# Charge and Nonpolar Surface at a Nanobody Interface

A site that mixes exposed carboxylates with nonpolar side chains poses a chemical dilemma. Its nonpolar surface gains from being covered, but each acid covered along with it loses water and needs a new partner. A nanobody faced this problem on an archaeal nucleotidyltransferase domain-containing protein. All structures and binding changes described here were predicted computationally, not observed.

Target sequence: MSEKIKEVILDTARKYNVEVEKIILFGSRAKGDHKKGSDWDIMVVTKNEIRNEDEDKFWMEIDKKLVELGIIPELIVVPKEIFEKHKRPAYVFYYAEKEGTVLYQD

Starting nanobody: EVQLVESGGGLVQPGGSLRLSCVGSGRNVNNFFFGWYRQAPGQEPEFLARIGREGYTYYADSVKGRFTISRDLAKSTVYLQMDYLKPEDTAVYYCNALDRRYYERAWGQGTQVTVSS

Predicted starting complex, target first:
């Protein structure tokens, strides 16, 4: 499953000319304590901001392809600048980096 | 905190229709992407439909042409119109809300739909 998730995201990124810095699986799926039917918590860190007209389309195309794989995706797409700036315990970015599994790193 | 409340479930005969409602409350709820899922006893949850902030929609093949997702931003409400209902549509129906950037999410408590003669 994780390889398929990575492929979906990277293929969609090529289509939209989006440069992906990192893909992180986090939450119960990353810790191996998930139940059947649990959500897939996925963070996509992009190198730069996505154009406003493409942000929703990029997110929705990934989400659509992931639900077609039969999972419940909880997808976050965030630029590197925001991800790095907000790596504090009050933000999910801290826990994704601390506890997550890196599926892709450029 | 975003909170979601589903309503509109009930008992309906095969071939009938229902409209489910999902009322959202909380900060920036209209900026969320909304979806509908269902789960029958002993089954894994099934994705049904998603609607984006600007009205773009997509559906699972199993319900395409029978189910329609829509939203009313003034009421912070998302609807699932279900037509030509079949016994296999019997399930608890859940709405969810997703923030694409800051990992804020919510699920409703569910509303039961039963399709039976």
């Amino acid at each position: 499953m994780s390889e398929k998730i990575k492929e979906v995201i990277l293929d969609t990124a090529r289509k939209y000319n989006v440069e992906v810095e990192k893909i992180i699986l986090f939450g119960s799926r990353a810790k191996g304590d998930h139940k059947k039917g649990s959500d897939w918590d996925i963070m996509v860190v992009t190198k730069n901001e996505i154009r406003n007209e493409d942000e929703d389309k990029f997110w929705m195309e990934i989400d659509k392809k992931l639900v077609e794989l039969g999972i419940i995706p909880e997808l976050i797409v965030v630029p590197k600048e925001i991800f790095e700036k907000h790596k504090r315990p009050a933000y999910v970015f801290y826990y994704a980096e601390k506890e997550g599994t890196v599926l892709y790193q450029d | 905190e975003v909170q979601l409340v589903e309503s509109g479930g009930g008992l309906v005969q095969p071939g009938g229709s229902l409209r489910l409602s999902c009322v959202g409350s909380g900060r920036n709820v209209n900026n969320f992407f909304f979806g509908w899922y269902r789960q029958a006893p002993g089954q894994e949850p099934e994705f049904l439909a998603r609607i984006g902030r600007e009205g773009y929609t997509y559906y699972a093949d199993s319900v395409k042409g029978r189910f329609t997702i829509s939203r009313d931003l003034a009421k912070s409400t998302v609807y699932l119109q279900m037509d030509y209902l079949k016994p296999e549509d019997t399930a608890v129906y859940y709405c969810n809300a997703l923030d694409r950037r800051y990992y804020e999410r919510a699920w409703g408590q569910g509303t039961q739909v039963t399709v039976s003669s």

Residues are numbered sequentially along each chain, not by an antibody scheme, and all mutations are in the binder. Initially, CDR1 and CDR2 lay against a target helix bearing D56, W59, M60 and D63. CDR3 reached target E55 and the strand carrying E74 and I76, while the framework covered target V67 and I72. Each variant was built on the current lead, at first the starting design.

## The acidic helix and its margins

Where F33->I + R50->K + R100->K was introduced, predicted affinity slipped. The smaller I33 kept target W59 but lost D56 and M60. K50 preserved the salt bridge to target D63, whereas K100 lost the bridges to target E55 and D56 and a backbone hydrogen bond with V77. Conserving charge had not conserved the contacts.

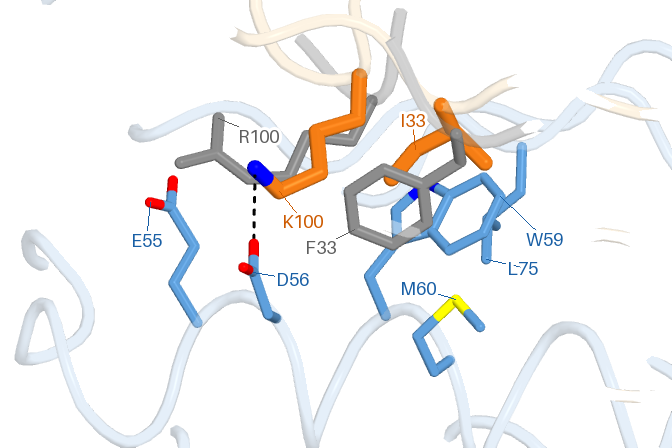
R100->K and F33->I near target E55, D56, W59 and M60, with old side chains gray, new ones orange and target residues blue. Throughout, dashed lines are the polar contacts of just the one model drawn; the description keeps to bonds found in a majority of the models.

With G52->N + R53->T in place, the target was predicted to be engaged less well than by the current lead. Binder N52 settled against target M60, but neutral T53 could not replace the salt bridge to target D56. The pose shifted, and CDR3 lost links to target V77 and E49.

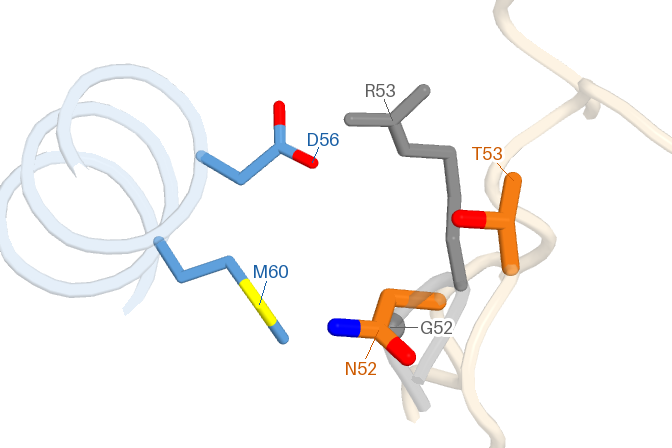
G52->N and R53->T beside target D56 and M60.

Against the current lead, Y58->I + Y103->G + R105->N was predicted to give a poorer binder. I58, in CDR2, lost target M60 and the hydrogen bond to D63. In CDR3, glycine vacated the tyrosine's place against target F26, D41, I76 and V92, while N105 offered only a hydrogen bond to target E74 where arginine had paired with both E74 and D41.

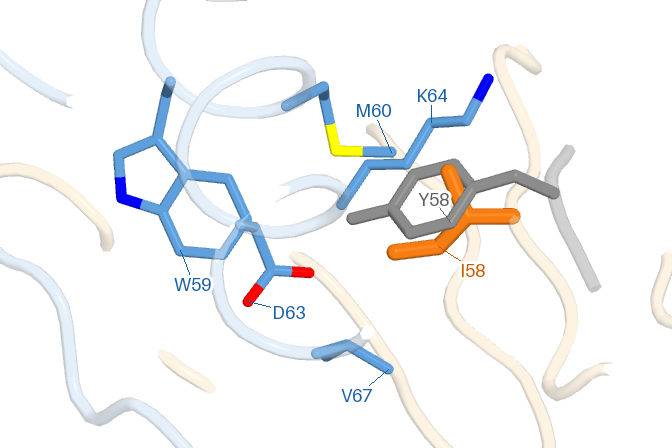
Y58->I among target W59, M60, D63, K64 and V67.

The affinity predicted for G52->R + R101->P + Y102->F was severely compromised. No reliable pose emerged, so the contacts offered no explanation. Arginine might have crowded the spot where glycine had grazed target M60, and proline could have constrained CDR3 while removing the salt bridges to target E49 and E55.

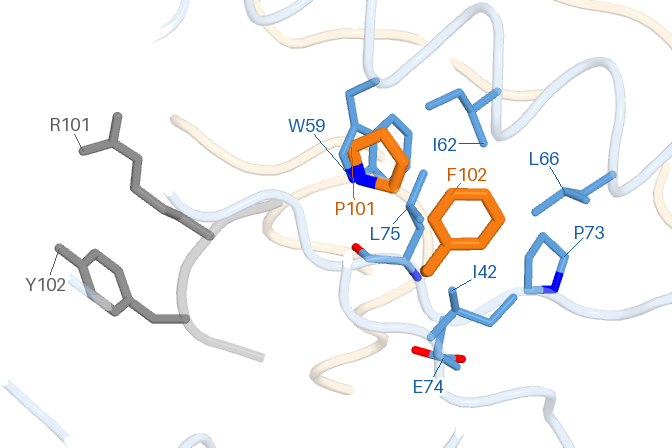
R101->P and Y102->F, laid onto the earlier pose, with target W59, P73, E74 and L75.

## The aromatic patch beside CDR3

Where Y58->L + Y102->W + Y103->G was introduced, predicted affinity climbed, and this variant became the current lead. Y102 had touched only target F93, but the larger indole spread across I82, H86, Y91 and F93. L58 gave up target M60 and the D63 hydrogen bond while reaching V67. Since G103 again shed most of the tyrosine's contacts, the tryptophan was a plausible, though unisolated, source of the gain.

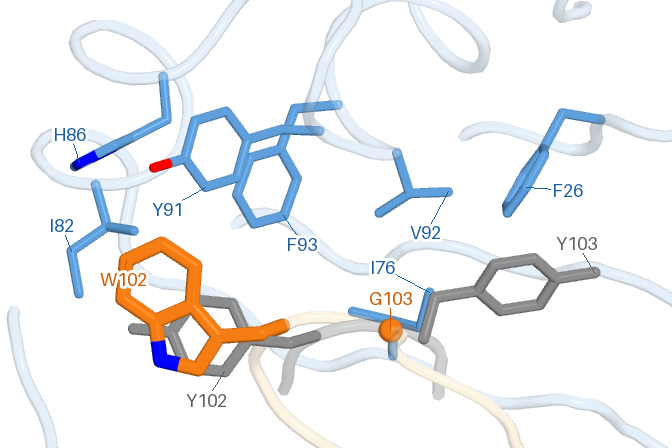
Y102->W and Y103->G near target F26, I76, I82, H86, Y91 and F93.

With L58->E + R101->A + R105->W in place, modelled engagement was far weaker, and the binder could not be placed with confidence. The mutations put an acid near target D63 and removed arginines that had paired with target E49, E55, D41 and E74. That combined shift in charge probably suited the acidic surface poorly.

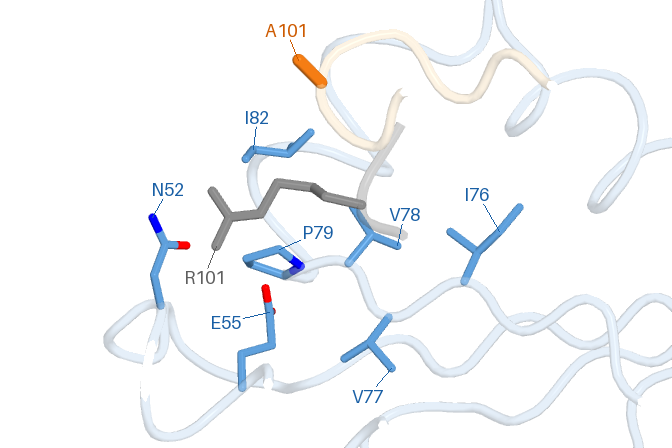
R101->A, laid onto the earlier pose, near target E55, P79 and I82.

Against the current lead, F33->G + L58->I + R101->T was predicted to give a much poorer binder, again without a dependable pose. Glycine removed the CDR1 ring that had covered target W59 and M60, a possible cause, although the changes at 58 and 101 could not be separated from it.

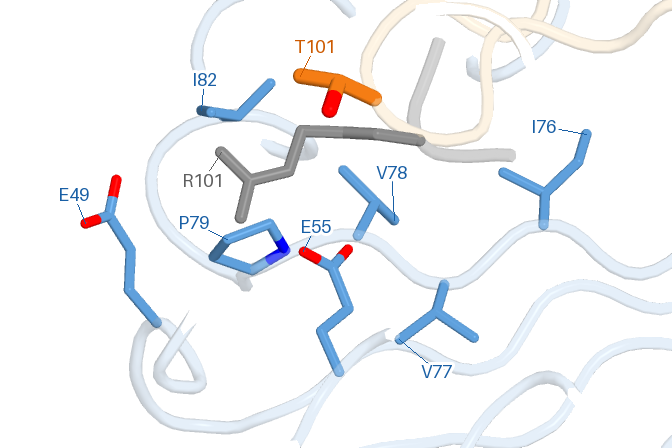
R101->T near target E49, E55, P79 and I82.

## The helical face and the strand edge

Predicted affinity improved for L58->F + R100->Q, and both mutations were carried forward. The phenyl ring recovered target M60 while keeping D63, K64 and V67. Q100 surrendered the salt bridges to target E55 and D56, but hydrogen-bonded to E55 and retained the W59 packing and the backbone bond with V77. A positive charge was apparently not essential there.

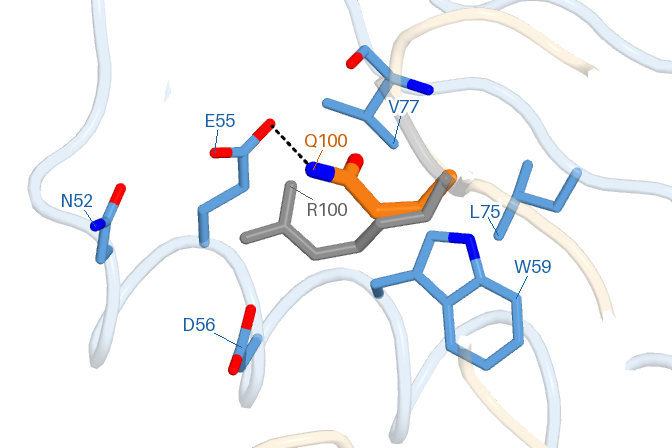
R100->Q among target E55, D56, W59 and V77.

Where L98->H + R101->T + W102->F was introduced, predicted affinity fell steeply. H98, in CDR3, gained a hydrogen bond to target E74 but lost L75, and T101 lost the salt bridges to target E49 and E55. The smaller F102 kept only H86 of the target's aromatic patch. The new polar bond seemingly could not offset these losses.

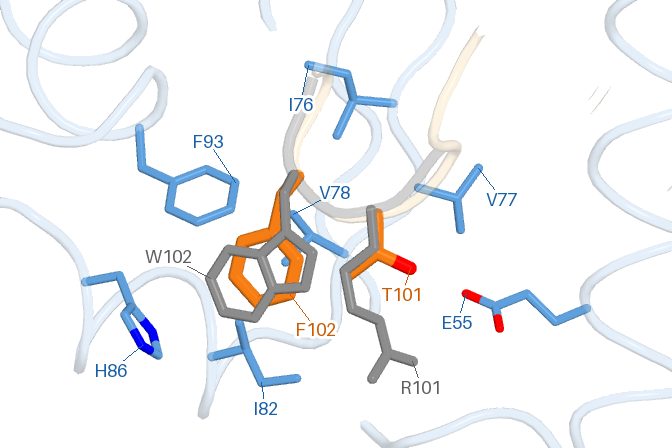
W102->F and R101->T near target E55, I82, H86 and F93.

With F58->I + Q100->R in place, the target was predicted to be engaged far less well. Arginine restored the bridges to target E55 and D56, while the shorter, branched I58 lost target V67 and binder L98 lost target L75. The contact changes looked modest for so large a fall, but regaining salt bridges had not protected the design.

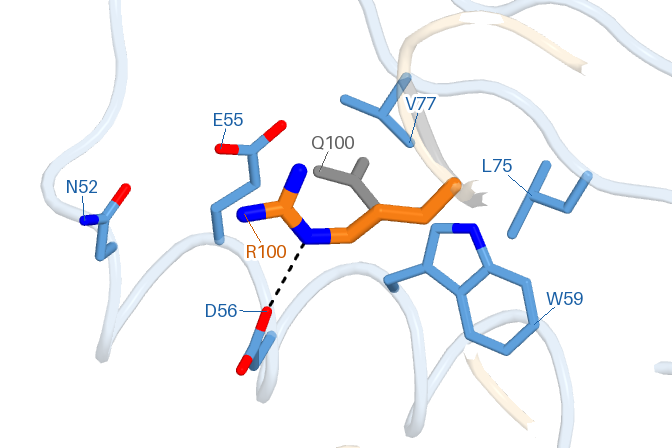
Q100->R among target E55, D56, W59 and V77.

Against the current lead, F33->Y + R53->K was predicted to leave binding about unchanged, and it was not adopted. The added hydroxyl hydrogen-bonded to target D56 while the ring kept its packing. K53 exchanged a salt bridge to the same acid for a backbone hydrogen bond, so gain and loss may have cancelled.

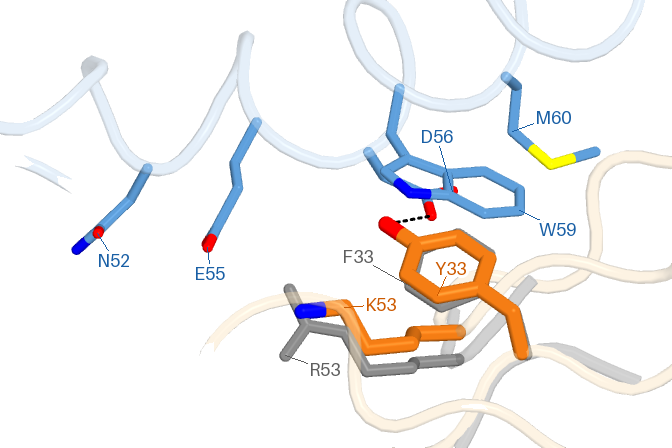
F33->Y and R53->K beside target D56, W59 and M60.

The affinity predicted for R53->F + F58->M + L98->V was badly compromised. F53 lay against target D56 without balancing its charge. Flexible M58 touched target E61 but left D63 and V67, and the shortened V98 only brushed target W59 and L75. Both charge pairing and nonpolar fit appeared to suffer.

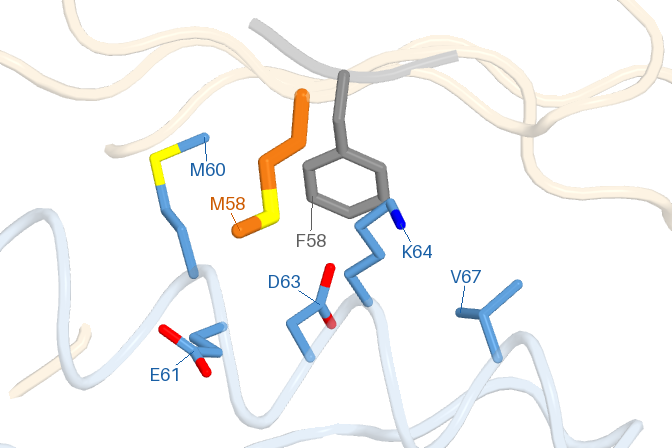
F58->M among target M60, E61, D63, K64 and V67.

## The surroundings of target D56 and W59

Where G52->S + E54->K + L98->I was introduced, predicted affinity rose, making this the current lead. The small serine hydrogen-bonded to target D56 and packed against M60. Lysine removed a negative charge from beside D56, bonding to that residue through its backbone and also to the backbone of target N52. I98 added target I76 to the leucine's contacts with W59, E74 and L75.

CDR3 also rearranged: Q100 and R101 released target E55, and the glutamine traded its backbone bond with target V77 for hydrogen bonds to W59 and the L75 and V77 backbone. Relief of repulsion and closer packing could both have contributed.

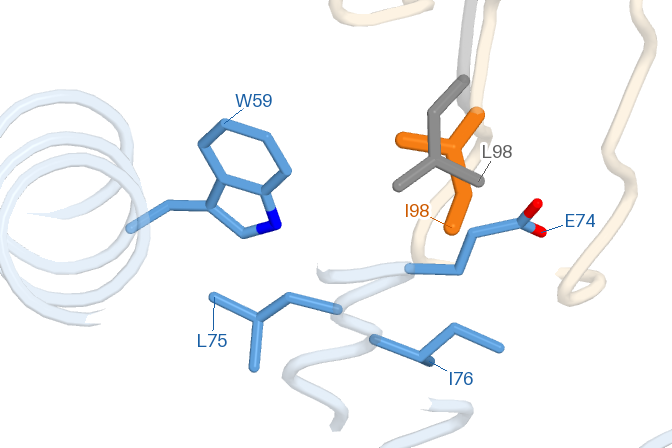
L98->I against target W59, E74, L75 and I76.

With F33->Y + S52->Y + Y56->V in place, modelled engagement was far weaker. Bulky Y52 bonded to target D63 instead of D56, and binder V56 left target D56 and K57 for M60. Y33 bonded to target D56 but lost M60. Because F33->Y had been tolerated in an earlier pairing, suspicion fell more on the CDR2 mutations.

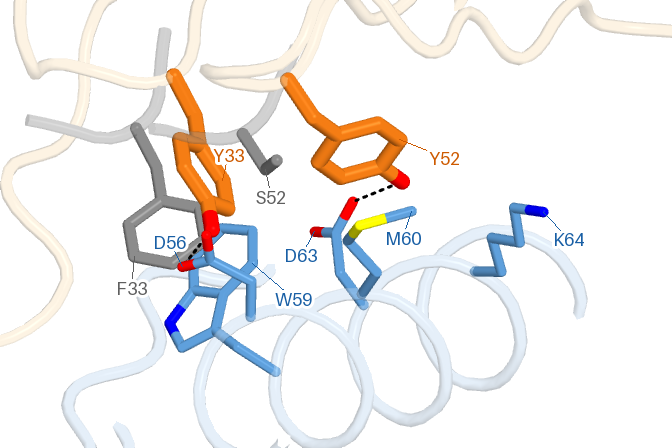
S52->Y and F33->Y near target D56, W59, M60 and D63.

Against the current lead, Y56->R + I98->V was predicted to give a poorer binder. The arginine brought a like charge next to target K57. Valine, one carbon shorter than isoleucine, kept only target W59, and nearby Q100 lost its bonds to target W59 and L75. Repulsion and underfilling were both plausible causes.

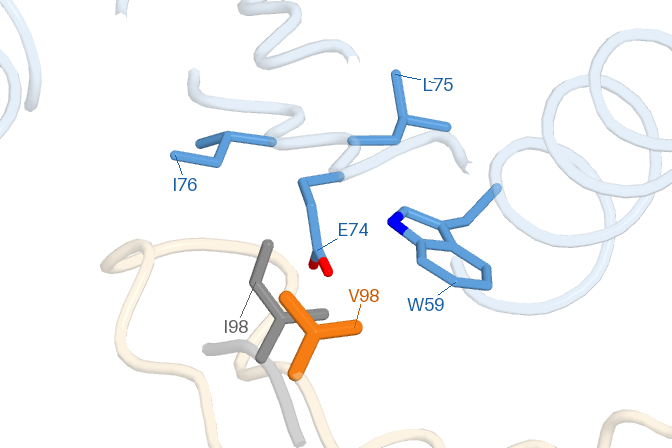
I98->V beside target W59, E74, L75 and I76.

Predicted affinity for F58->L + Q100->R + W102->F was heavily compromised. L58 lost target D63, and R100 exchanged the glutamine's bonds to target W59 and L75 for a salt bridge to E55. F102 actually touched more of the aromatic patch than tryptophan had, so lost coverage there did not explain the result.

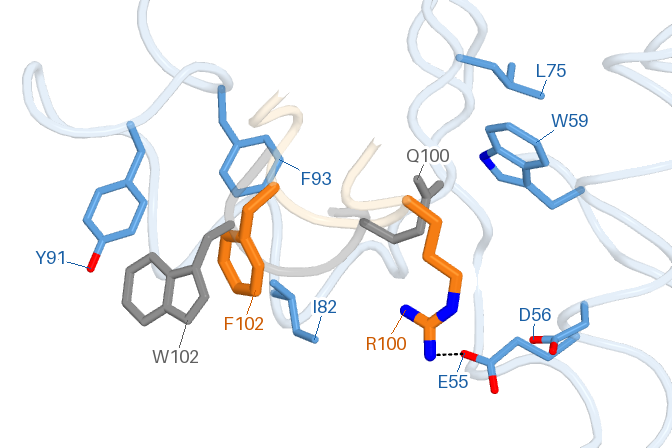
Q100->R and W102->F near target E55, W59, L75, Y91 and F93.

Where R50->I + Y56->R + D99->N was introduced, predicted affinity dropped sharply and no convincing pose remained. Isoleucine could not sustain the salt bridge to target D63, and arginine again replaced the tyrosine beside target K57. D99 had scarcely touched the target, so any effect of changing it may have been indirect.

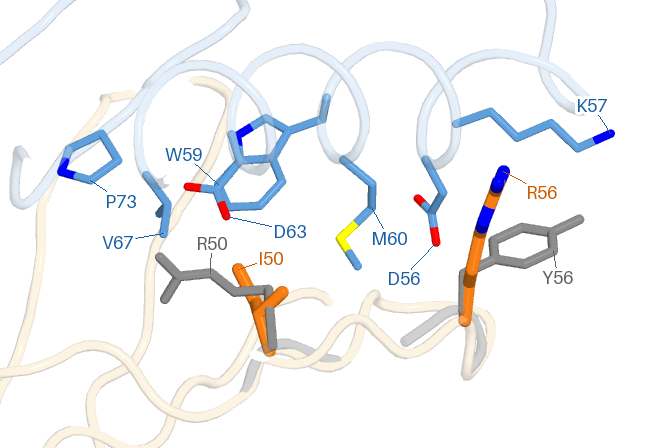
Y56->R and R50->I, laid onto the earlier pose, near target K57, W59 and D63.

With T57->V + R101->A in place, the target was predicted to be engaged about as well as by the current lead, which was retained. Binder position 57 only grazed target M60 before and after. A101 lost the salt bridge to target E49 and the I82 packing but kept a backbone hydrogen bond to H86. The arginine thus seemed dispensable here, a caution against blaming it alone for earlier losses.

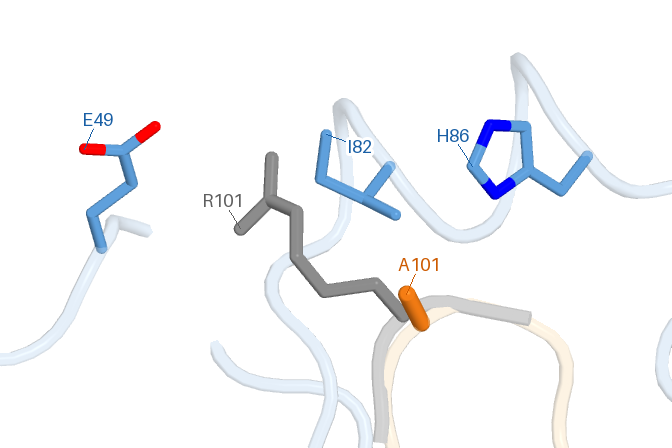
R101->A near target E49, I82 and H86.

## The interface as a whole

The best design carried G52->S + E54->K + Y58->F + L98->I + R100->Q + Y102->W + Y103->G. It was predicted to bind far better than the start, with a confidently modelled interface.

Final nanobody: EVQLVESGGGLVQPGGSLRLSCVGSGRNVNNFFFGWYRQAPGQEPEFLARISRKGYTFYADSVKGRFTISRDLAKSTVYLQMDYLKPEDTAVYYCNAIDQRWGERAWGQGTQVTVSS

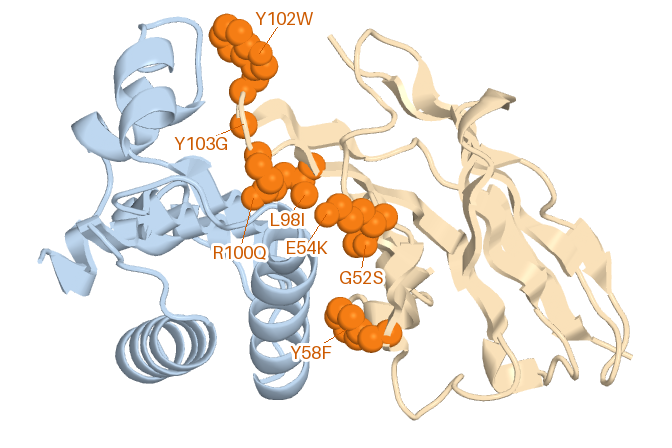
The final complex, with the target pale blue, the binder pale orange and side chains that differ from the start as orange spheres.

Because mutations were always combined, the preferences at individual positions remained inferences. The predictions favored aromatic rings at binder positions 33 and 58 over the target's W59 and M60 helix, isoleucine at 98 between that helix and the strand, and tryptophan at 102 against target H86 and Y91. Position 103 could go without a side chain in that setting.

Among polar contacts, they favored a small hydroxyl at 52 and basic residues at 53 and 54 around target D56, with neutral glutamine at 100 bonding to the strand edge. R50 remained paired with target D63, and R105 with target D41 and E74. Combinations that placed bulk at 52, valine at 98, an acid near target D56 or D63, or arginine beside target K57 were disfavored. Overall, the predictions favored close nonpolar fit and well-placed hydrogen bonds over simply adding salt bridges.